# Designing a nanobody against a Bacteroidota acylphosphatase

A helix and a neighboring strand on this Bacteroidota acylphosphatase posed a mixed chemical problem. Acidic side chains lay among hydrophobic ones, so a binder had to cover nonpolar surface without depriving polar groups of partners. All structures and outcomes here were computed, with each change judged from a predicted interface rather than a measurement.

Target sequence: MKAVKISVRGKVQGVFFRASAKHQAKSLSLVGWCRNEADGSVLINIEGKEQDVNDFIDWCSLGPELSKVEEVMVELIPVTQGFEDFEIRR

Starting nanobody: QVQLQESGGGLVQPGGSLRLSCAASGSFRGIHMGGWYRQVPGKERELVATIASNGKTYFADSARGRFTISRGNAKNTVYLQMNNLKPEDTAVYYCWSLVVGGIYTTTWGQGTQVTVSS

Predicted complex (target, then binder):
Amino acid sequence: MKAVKISVRGKVQGVFFRASAKHQAKSLSLVGWCRNEADGSVLINIEGKEQDVNDFIDWCSLGPELSKVEEVMVELIPVTQGFEDFEIRR
Amino acid sequence: QVQLQESGGGLVQPGGSLRLSCAASGSFRGIHMGGWYRQVPGKERELVATIASNGKTYFADSARGRFTISRGNAKNTVYLQMNNLKPEDTAVYYCWSLVVGGIYTTTWGQGTQVTVSS
Repeated sequence: MKAVKISVRGKVQGVFFRASAKHQAKSLSLVGWCRNEADGSVLINIEGKEQDVNDFIDWCSLGPELSKVEEVMVELIPVTQGFEDFEIRR
Repeated sequence: QVQLQESGGGLVQPGGSLRLSCAASGSFRGIHMGGWYRQVPGKERELVATIASNGKTYFADSARGRFTISRGNAKNTVYLQMNNLKPEDTAVYYCWSLVVGGIYTTTWGQGTQVTVSS
């Protein structure tokens, strides 16, 4: 089990990033949440199997078709096991 | 701090080949994934190719079939092999990597010029 907090910067809001992230997370059996930040970034908290988390991190560097990802920052965090699904938060 | 250094750019005739290298140096624990963008002055940068942490590759339509991307044995260097080059491939090529340290961060190189001209 691995858990990470991911900050994604660039043209990443208003481009279906959060909806695409939800689809990716569900396809990889990952749980957690994502939200838009006031500074224009997307913040993502996920946990699951290590390889699936790594695959999600790789996807974040590409993003959905309409996005232009410029920077990804990933911090390892403690696994909480406090999530049952992946949701988009405000 | 980590630095990425591109090399291998230059002037080449149409139909020719170049191999770009992106070497990481400095204080880091590894490279999670890497890739190449290119930019023509006055235009937005364009993704060319990526290589993921599991070795899976992606290529933009303009590069597919002509370019390959790989990692060196030590996994601190990413290569872009460009074959059958065309004038429209002329650009500054930038490597980037998601570098592993205390946190993972995206790091960009300074760019290397590729010019395809007779």

Numbering runs sequentially along each chain, without an antibody scheme. Each trial altered the baseline, the best design up to that point.

## Trial 1: Y104->W

Given Y104->W, the model expected greatly improved binding. The CDR3 tyrosine had hydrogen-bonded to target K2 and rested against V74. Tryptophan gave up that bond but kept the backbone pairing with V74 and covered target I57, V74 and L76, a hydrophobic patch that probably suited its larger ring. The change was carried forward.

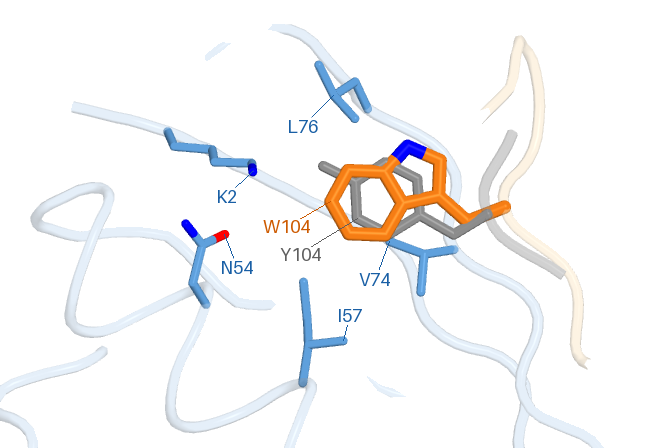
Y104->W beside target K2, I57, V74 and L76, with the old side chain gray, the new one orange and target residues blue. Throughout, dashed lines are the polar contacts of just the one model drawn; a bond that most other predictions lack is treated as absent in the text.

## Trial 2: W96->Y

The predicted affinity with W96->Y trailed that of the baseline. The CDR3 tryptophan had lain against S61 on the target helix, which tyrosine only grazed. The smaller ring apparently filled this space less well, and W96 stayed.

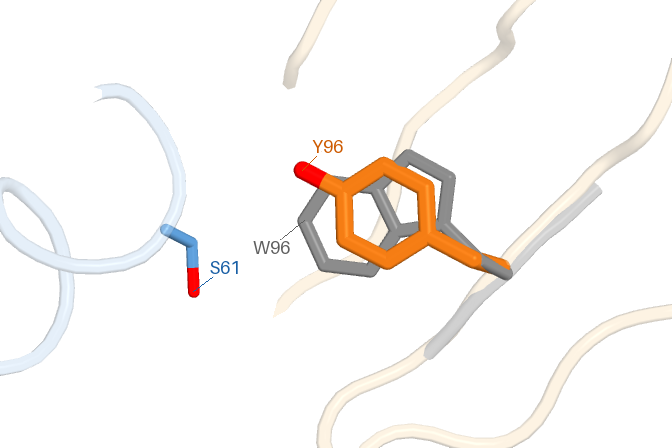
W96->Y near target S61.

## Trial 3: N54->D + Y58->E + I103->L

Benchmarked against the baseline, N54->D + Y58->E + I103->L ranked lower for predicted binding. In CDR2, the new aspartate sat near the like charge of target D55, and the glutamate lost the tyrosine's contact with target L62. Binder L103 kept target M73 and added E75. Repulsion and lost packing were both plausible causes, and the set was discarded.

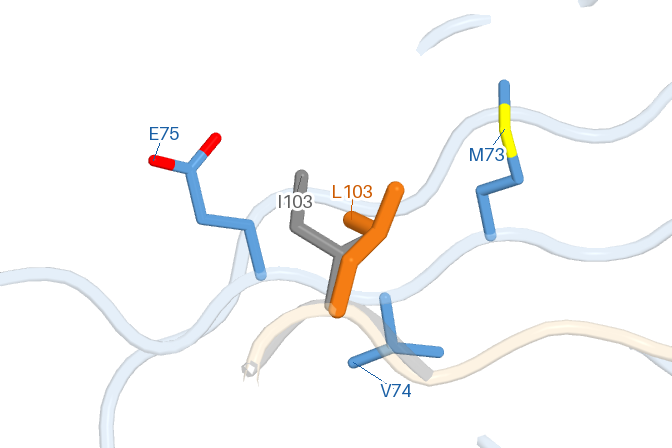
I103->L beside target M73, V74 and E75.

## Trial 4: A52->L

With A52->L, the binder was predicted to bind better. Both residues met target D58 from CDR2, and no new partner appeared, while binder R45 lost a backbone hydrogen bond to target K68. Leucine may have fitted the helix more snugly, though the contacts did not explain the gain. It joined the baseline.

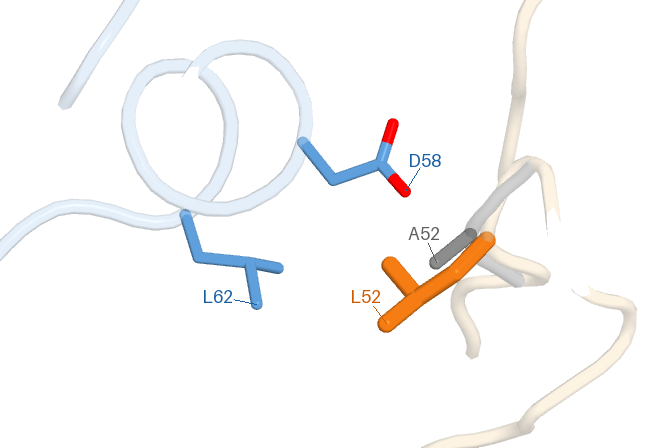
A52->L beside target D58 and L62.

## Trial 5: H32->N

In this binder, H32->N sharply reduced predicted binding. The CDR1 histidine had leaned on target N54 and hydrogen-bonded to target D58. With asparagine, the model could not place the binder reliably. A small amide may have been a poor substitute for a ring here, and H32 stayed.

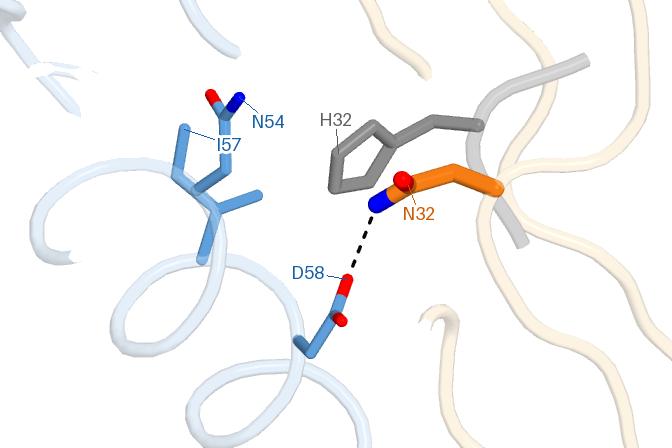
H32->N near target N54, I57 and D58.

## Trial 6: I103->L

Given I103->L alone, the model expected essentially unaltered binding. Leucine preserved this CDR3 position's contact with target M73 and also reached E75, to no evident benefit, so I103 stayed. This suggested that the loss in trial 3 had come from one or both acidic changes.

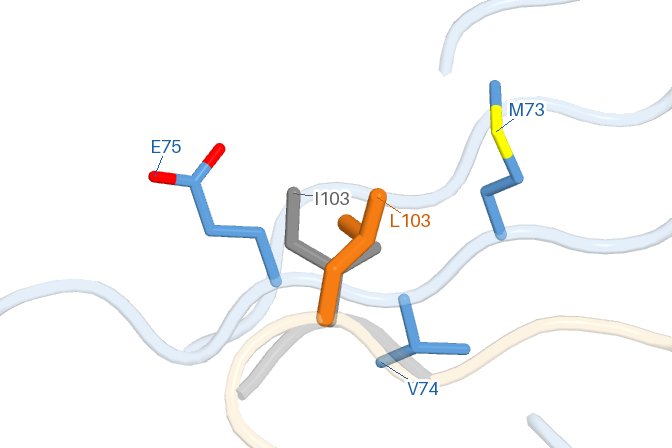
I103->L alongside target M73, V74 and E75.

## Trial 7: Y58->F

The computed affinity with Y58->F roughly equaled that of the baseline. Either ring rested on target L62, implying that the hydroxyl contributed little. The binder kept Y58.

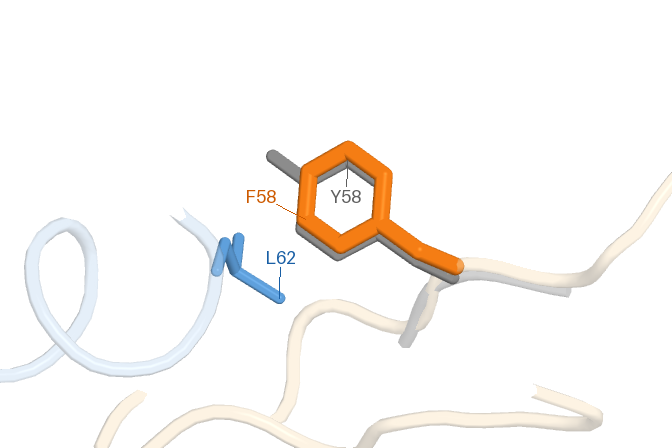
Y58->F beside target L62.

## Trial 8: L52->Y + I103->D + T105->I

Set against the baseline, L52->Y + I103->D + T105->I ranked about equally for predicted binding. Binder Y52 touched target L62 as well as D58, while binder Y58 lost L62. In CDR3, D103 only brushed target M73, and I105 traded M73 for E71. Binder R45 gained a salt bridge with target E70. Gains and losses may have canceled, and none of the changes was kept.

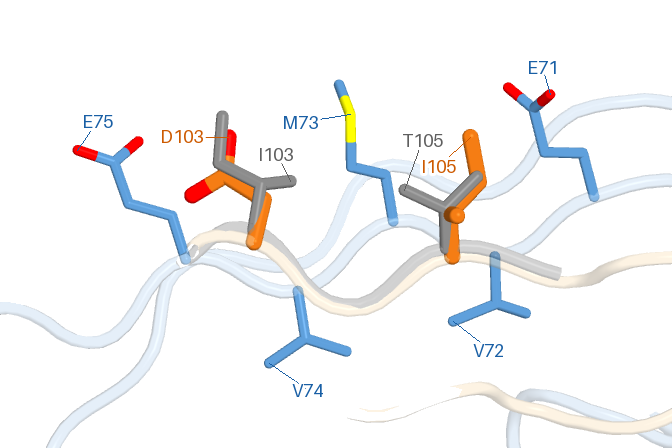
I103->D and T105->I along target E71 through E75.

## Trial 9: L52->F + N54->A + T105->D

With L52->F + N54->A + T105->D, the binder was expected to bind far worse. No dependable complex emerged. Previously, binder L52 had met target D58, binder N54 had skimmed target D55 and D58, and binder T105 had contacted target M73. Crowding at the helix or added charge near the acidic strand could have been responsible, but neither was isolated. The baseline stood.

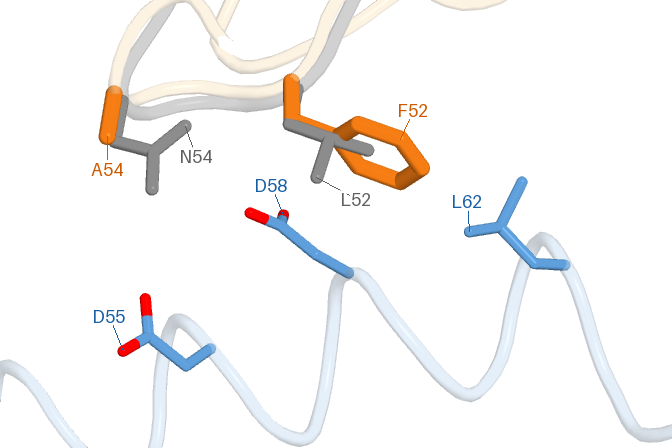
L52->F and N54->A near target D55, D58 and L62, with the variant laid onto the earlier pose.

## Trial 10: H32->F + M33->F + G34->A

Together, H32->F + M33->F + G34->A boosted predicted binding. In CDR1, F32 gave up histidine's hydrogen bond but lay against target N54, I57 and D58. Binder M33 had touched target D58 and S61, whereas F33 spanned I57, S61 and V72, bridging helix and strand. Binder A34, like the glycine, made no lasting contact.

Binder W96 gained contact with target V69 and E70, including a hydrogen bond to the E70 backbone, while binder L98, I103 and W104 each lost some packing. Better hydrophobic coverage was a plausible explanation, though no single change could be credited. All three were carried forward.

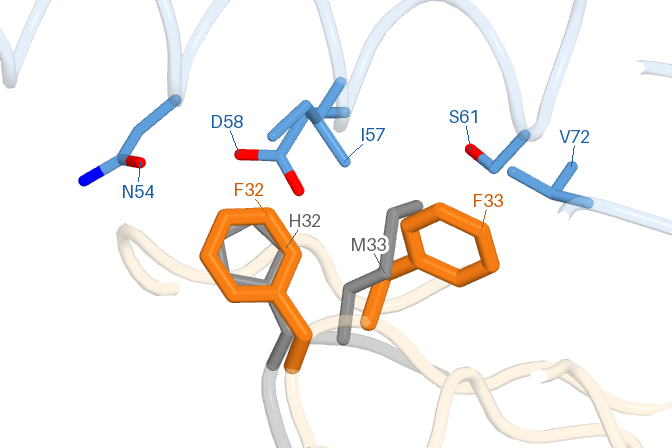
H32->F and M33->F beside target N54, I57, D58, S61 and V72.

## Trial 11: L52->Y

Given L52->Y, the model expected greatly diminished binding. The binder shifted, and tyrosine met target S27 where leucine had met D58. Binder F32, T50 and W96 lost packing against target D58, L62 and E70, respectively. Tyrosine had been tolerated in trial 8, with companion changes and the earlier CDR1, so its fit apparently depended on its surroundings. L52 stayed.

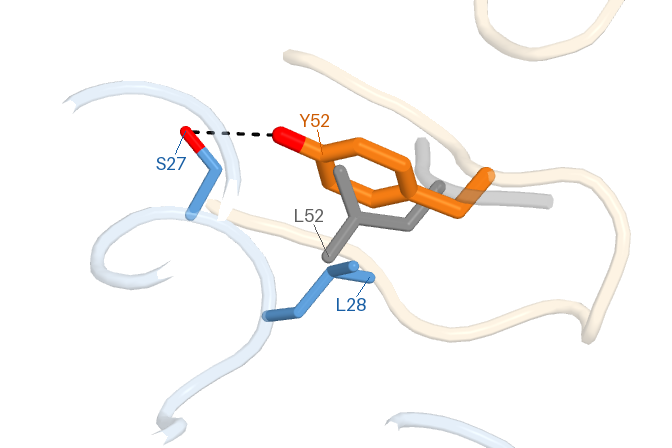
L52->Y near target S27 and L28, with the old binder laid onto the new pose.

## Trial 12: L98->Y

The predicted affinity with L98->Y fell far below that of the baseline. The CDR3 leucine had only lightly touched target I57, V72 and V74, yet tyrosine left the binding arrangement uncertain. There may have been no room for a larger, polar-tipped ring beside binder F33 and W104. L98 stayed.

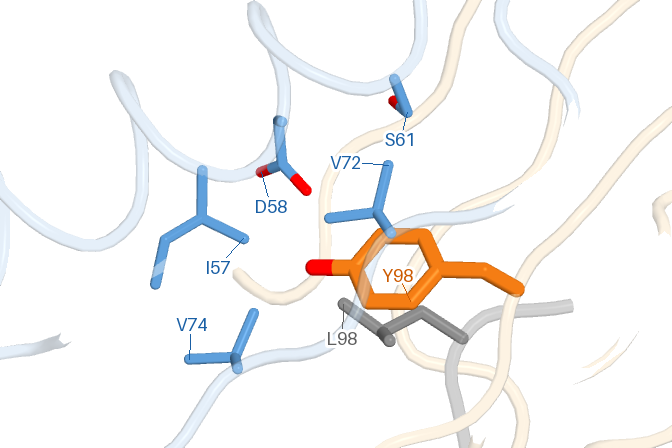
L98->Y near target I57, S61, V72 and V74.

## Trial 13: T105->V

Compared with the baseline, T105->V ranked about equally for predicted binding. Threonine had skimmed target E71, V72 and M73, while the similarly shaped valine settled against M73. Neither the hydroxyl nor this extra packing seemed to matter much, and T105 stayed.

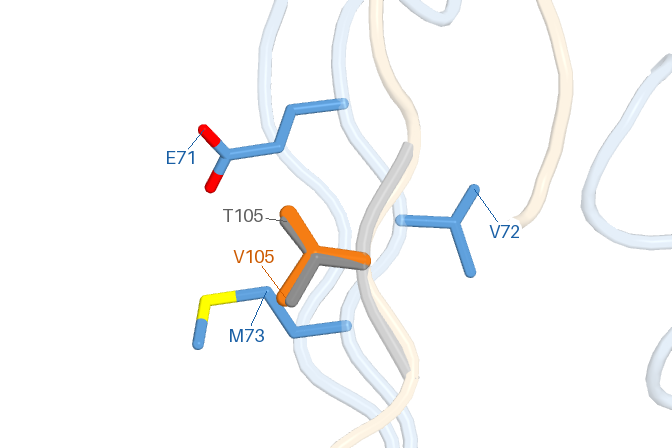
T105->V beside target E71, V72 and M73.

## Trial 14: F33->L + Y58->F + T105->G

With F33->L + Y58->F + T105->G, the binder was predicted to bind worse. Binder L33 touched target D58 and S61 but no longer reached I57 or V72, and binder W96 lost target V69 and its bond to the E70 backbone. Binder F58 still met target L62, while G105 remained marginal. Because Y58->F had been neutral earlier, suspicion fell on the smaller residue at 33 or the more flexible glycine. The set was discarded.

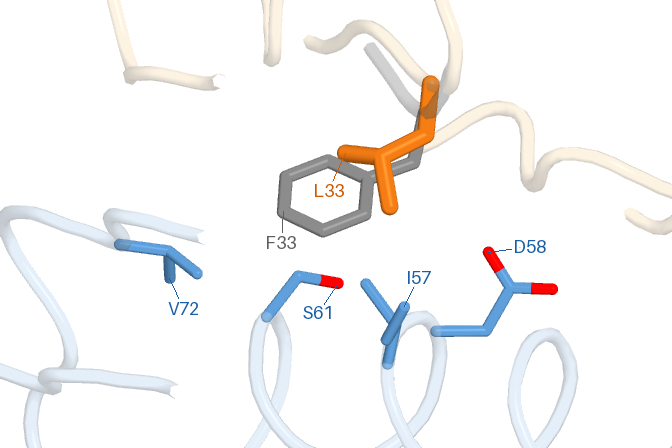
F33->L beside target I57, D58, S61 and V72.

## Trial 15: T50->D

In this binder, T50->D greatly reduced predicted binding, and the model found no trustworthy docking. The CDR2 threonine had rested against target L62. Burying a carboxylate beside that hydrophobic residue was probably costly, and T50 stayed.

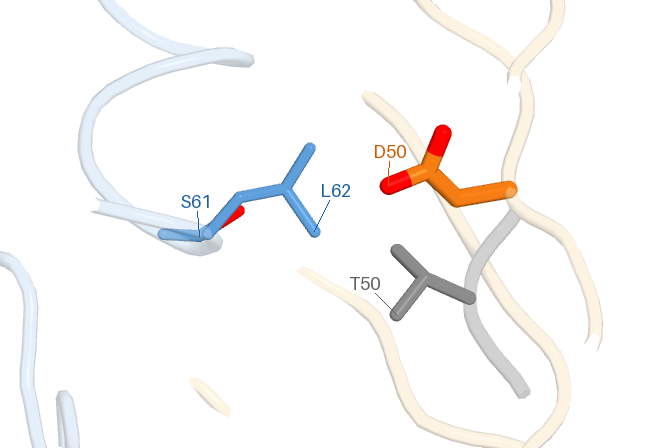
T50->D near target S61 and L62.

## Trial 16: W104->N

Given W104->N, the model expected much weaker binding. Asparagine kept the backbone pairing with target V74 but lost the packing against it. The binder moved, and its F32 left target D58. As in trial 1, nonpolar bulk seemed to count here, and W104 stayed.

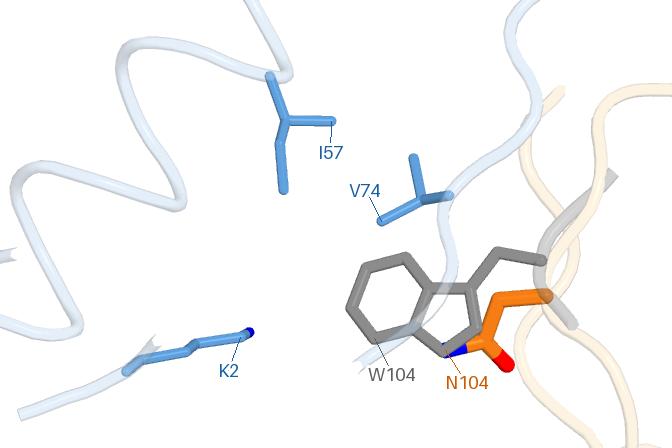
W104->N near target K2, I57 and V74.

## Trial 17: S53->A

The predicted affinity with S53->A lagged far behind that of the baseline, and no reliable complex was obtained. The CDR2 serine had hydrogen-bonded to target D58 through both backbone and side chain. Removing its hydroxyl probably deprived that carboxylate of an important partner. S53 stayed.

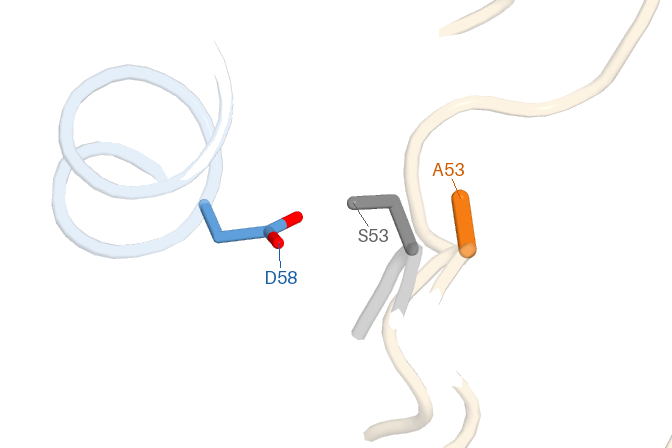
S53->A near target D58, with the variant laid onto the earlier pose.

## What the target favored

The best design came from trial 10 and carried H32->F + M33->F + G34->A + A52->L + Y104->W. It had a confidently modelled interface and was predicted to bind far better than the starting nanobody.

Final sequence: QVQLQESGGGLVQPGGSLRLSCAASGSFRGIFFAGWYRQVPGKERELVATILSNGKTYFADSARGRFTISRGNAKNTVYLQMNNLKPEDTAVYYCWSLVVGGIWTTTWGQGTQVTVSS

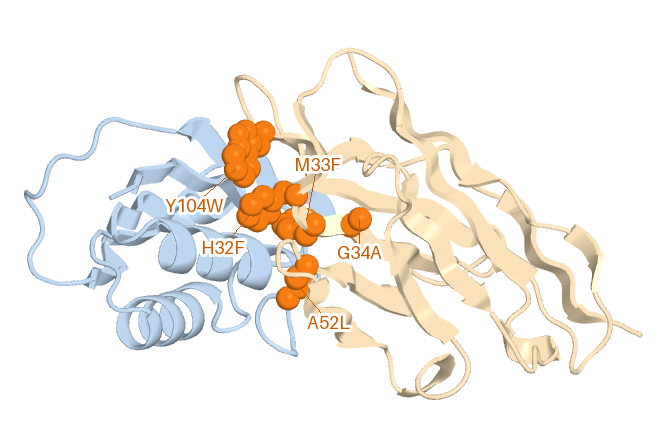
The final complex, with the target pale blue, the binder pale orange and side chains that differ from the start as orange spheres.

Along the target strand, the predictions favored tryptophan at binder 104 over V74 and at binder 96 near S61, V69 and E70. Binder W104, T106 and W108 also hydrogen-bonded to the strand's backbone, and framework E44 formed a salt bridge with target K68.

Along the helix, they favored phenylalanines at binder 32 and 33, tested together with A34, around target I57. Target D58 was best served by binder L52 and the hydroxyl of S53, and target L62 by binder T50 and a ring at 58. Binder positions 103 and 105 tolerated conservative changes.

The predictions argued against acidic residues in CDR2, most clearly at binder 50, against asparagine at 32 or 104, and against tyrosine at 96, 98 or, in the final setting, 52. Overall, they favored well-fitted hydrophobic side chains between helix and strand, with the hydrogen bonds from binder S53 to target D58 preserved.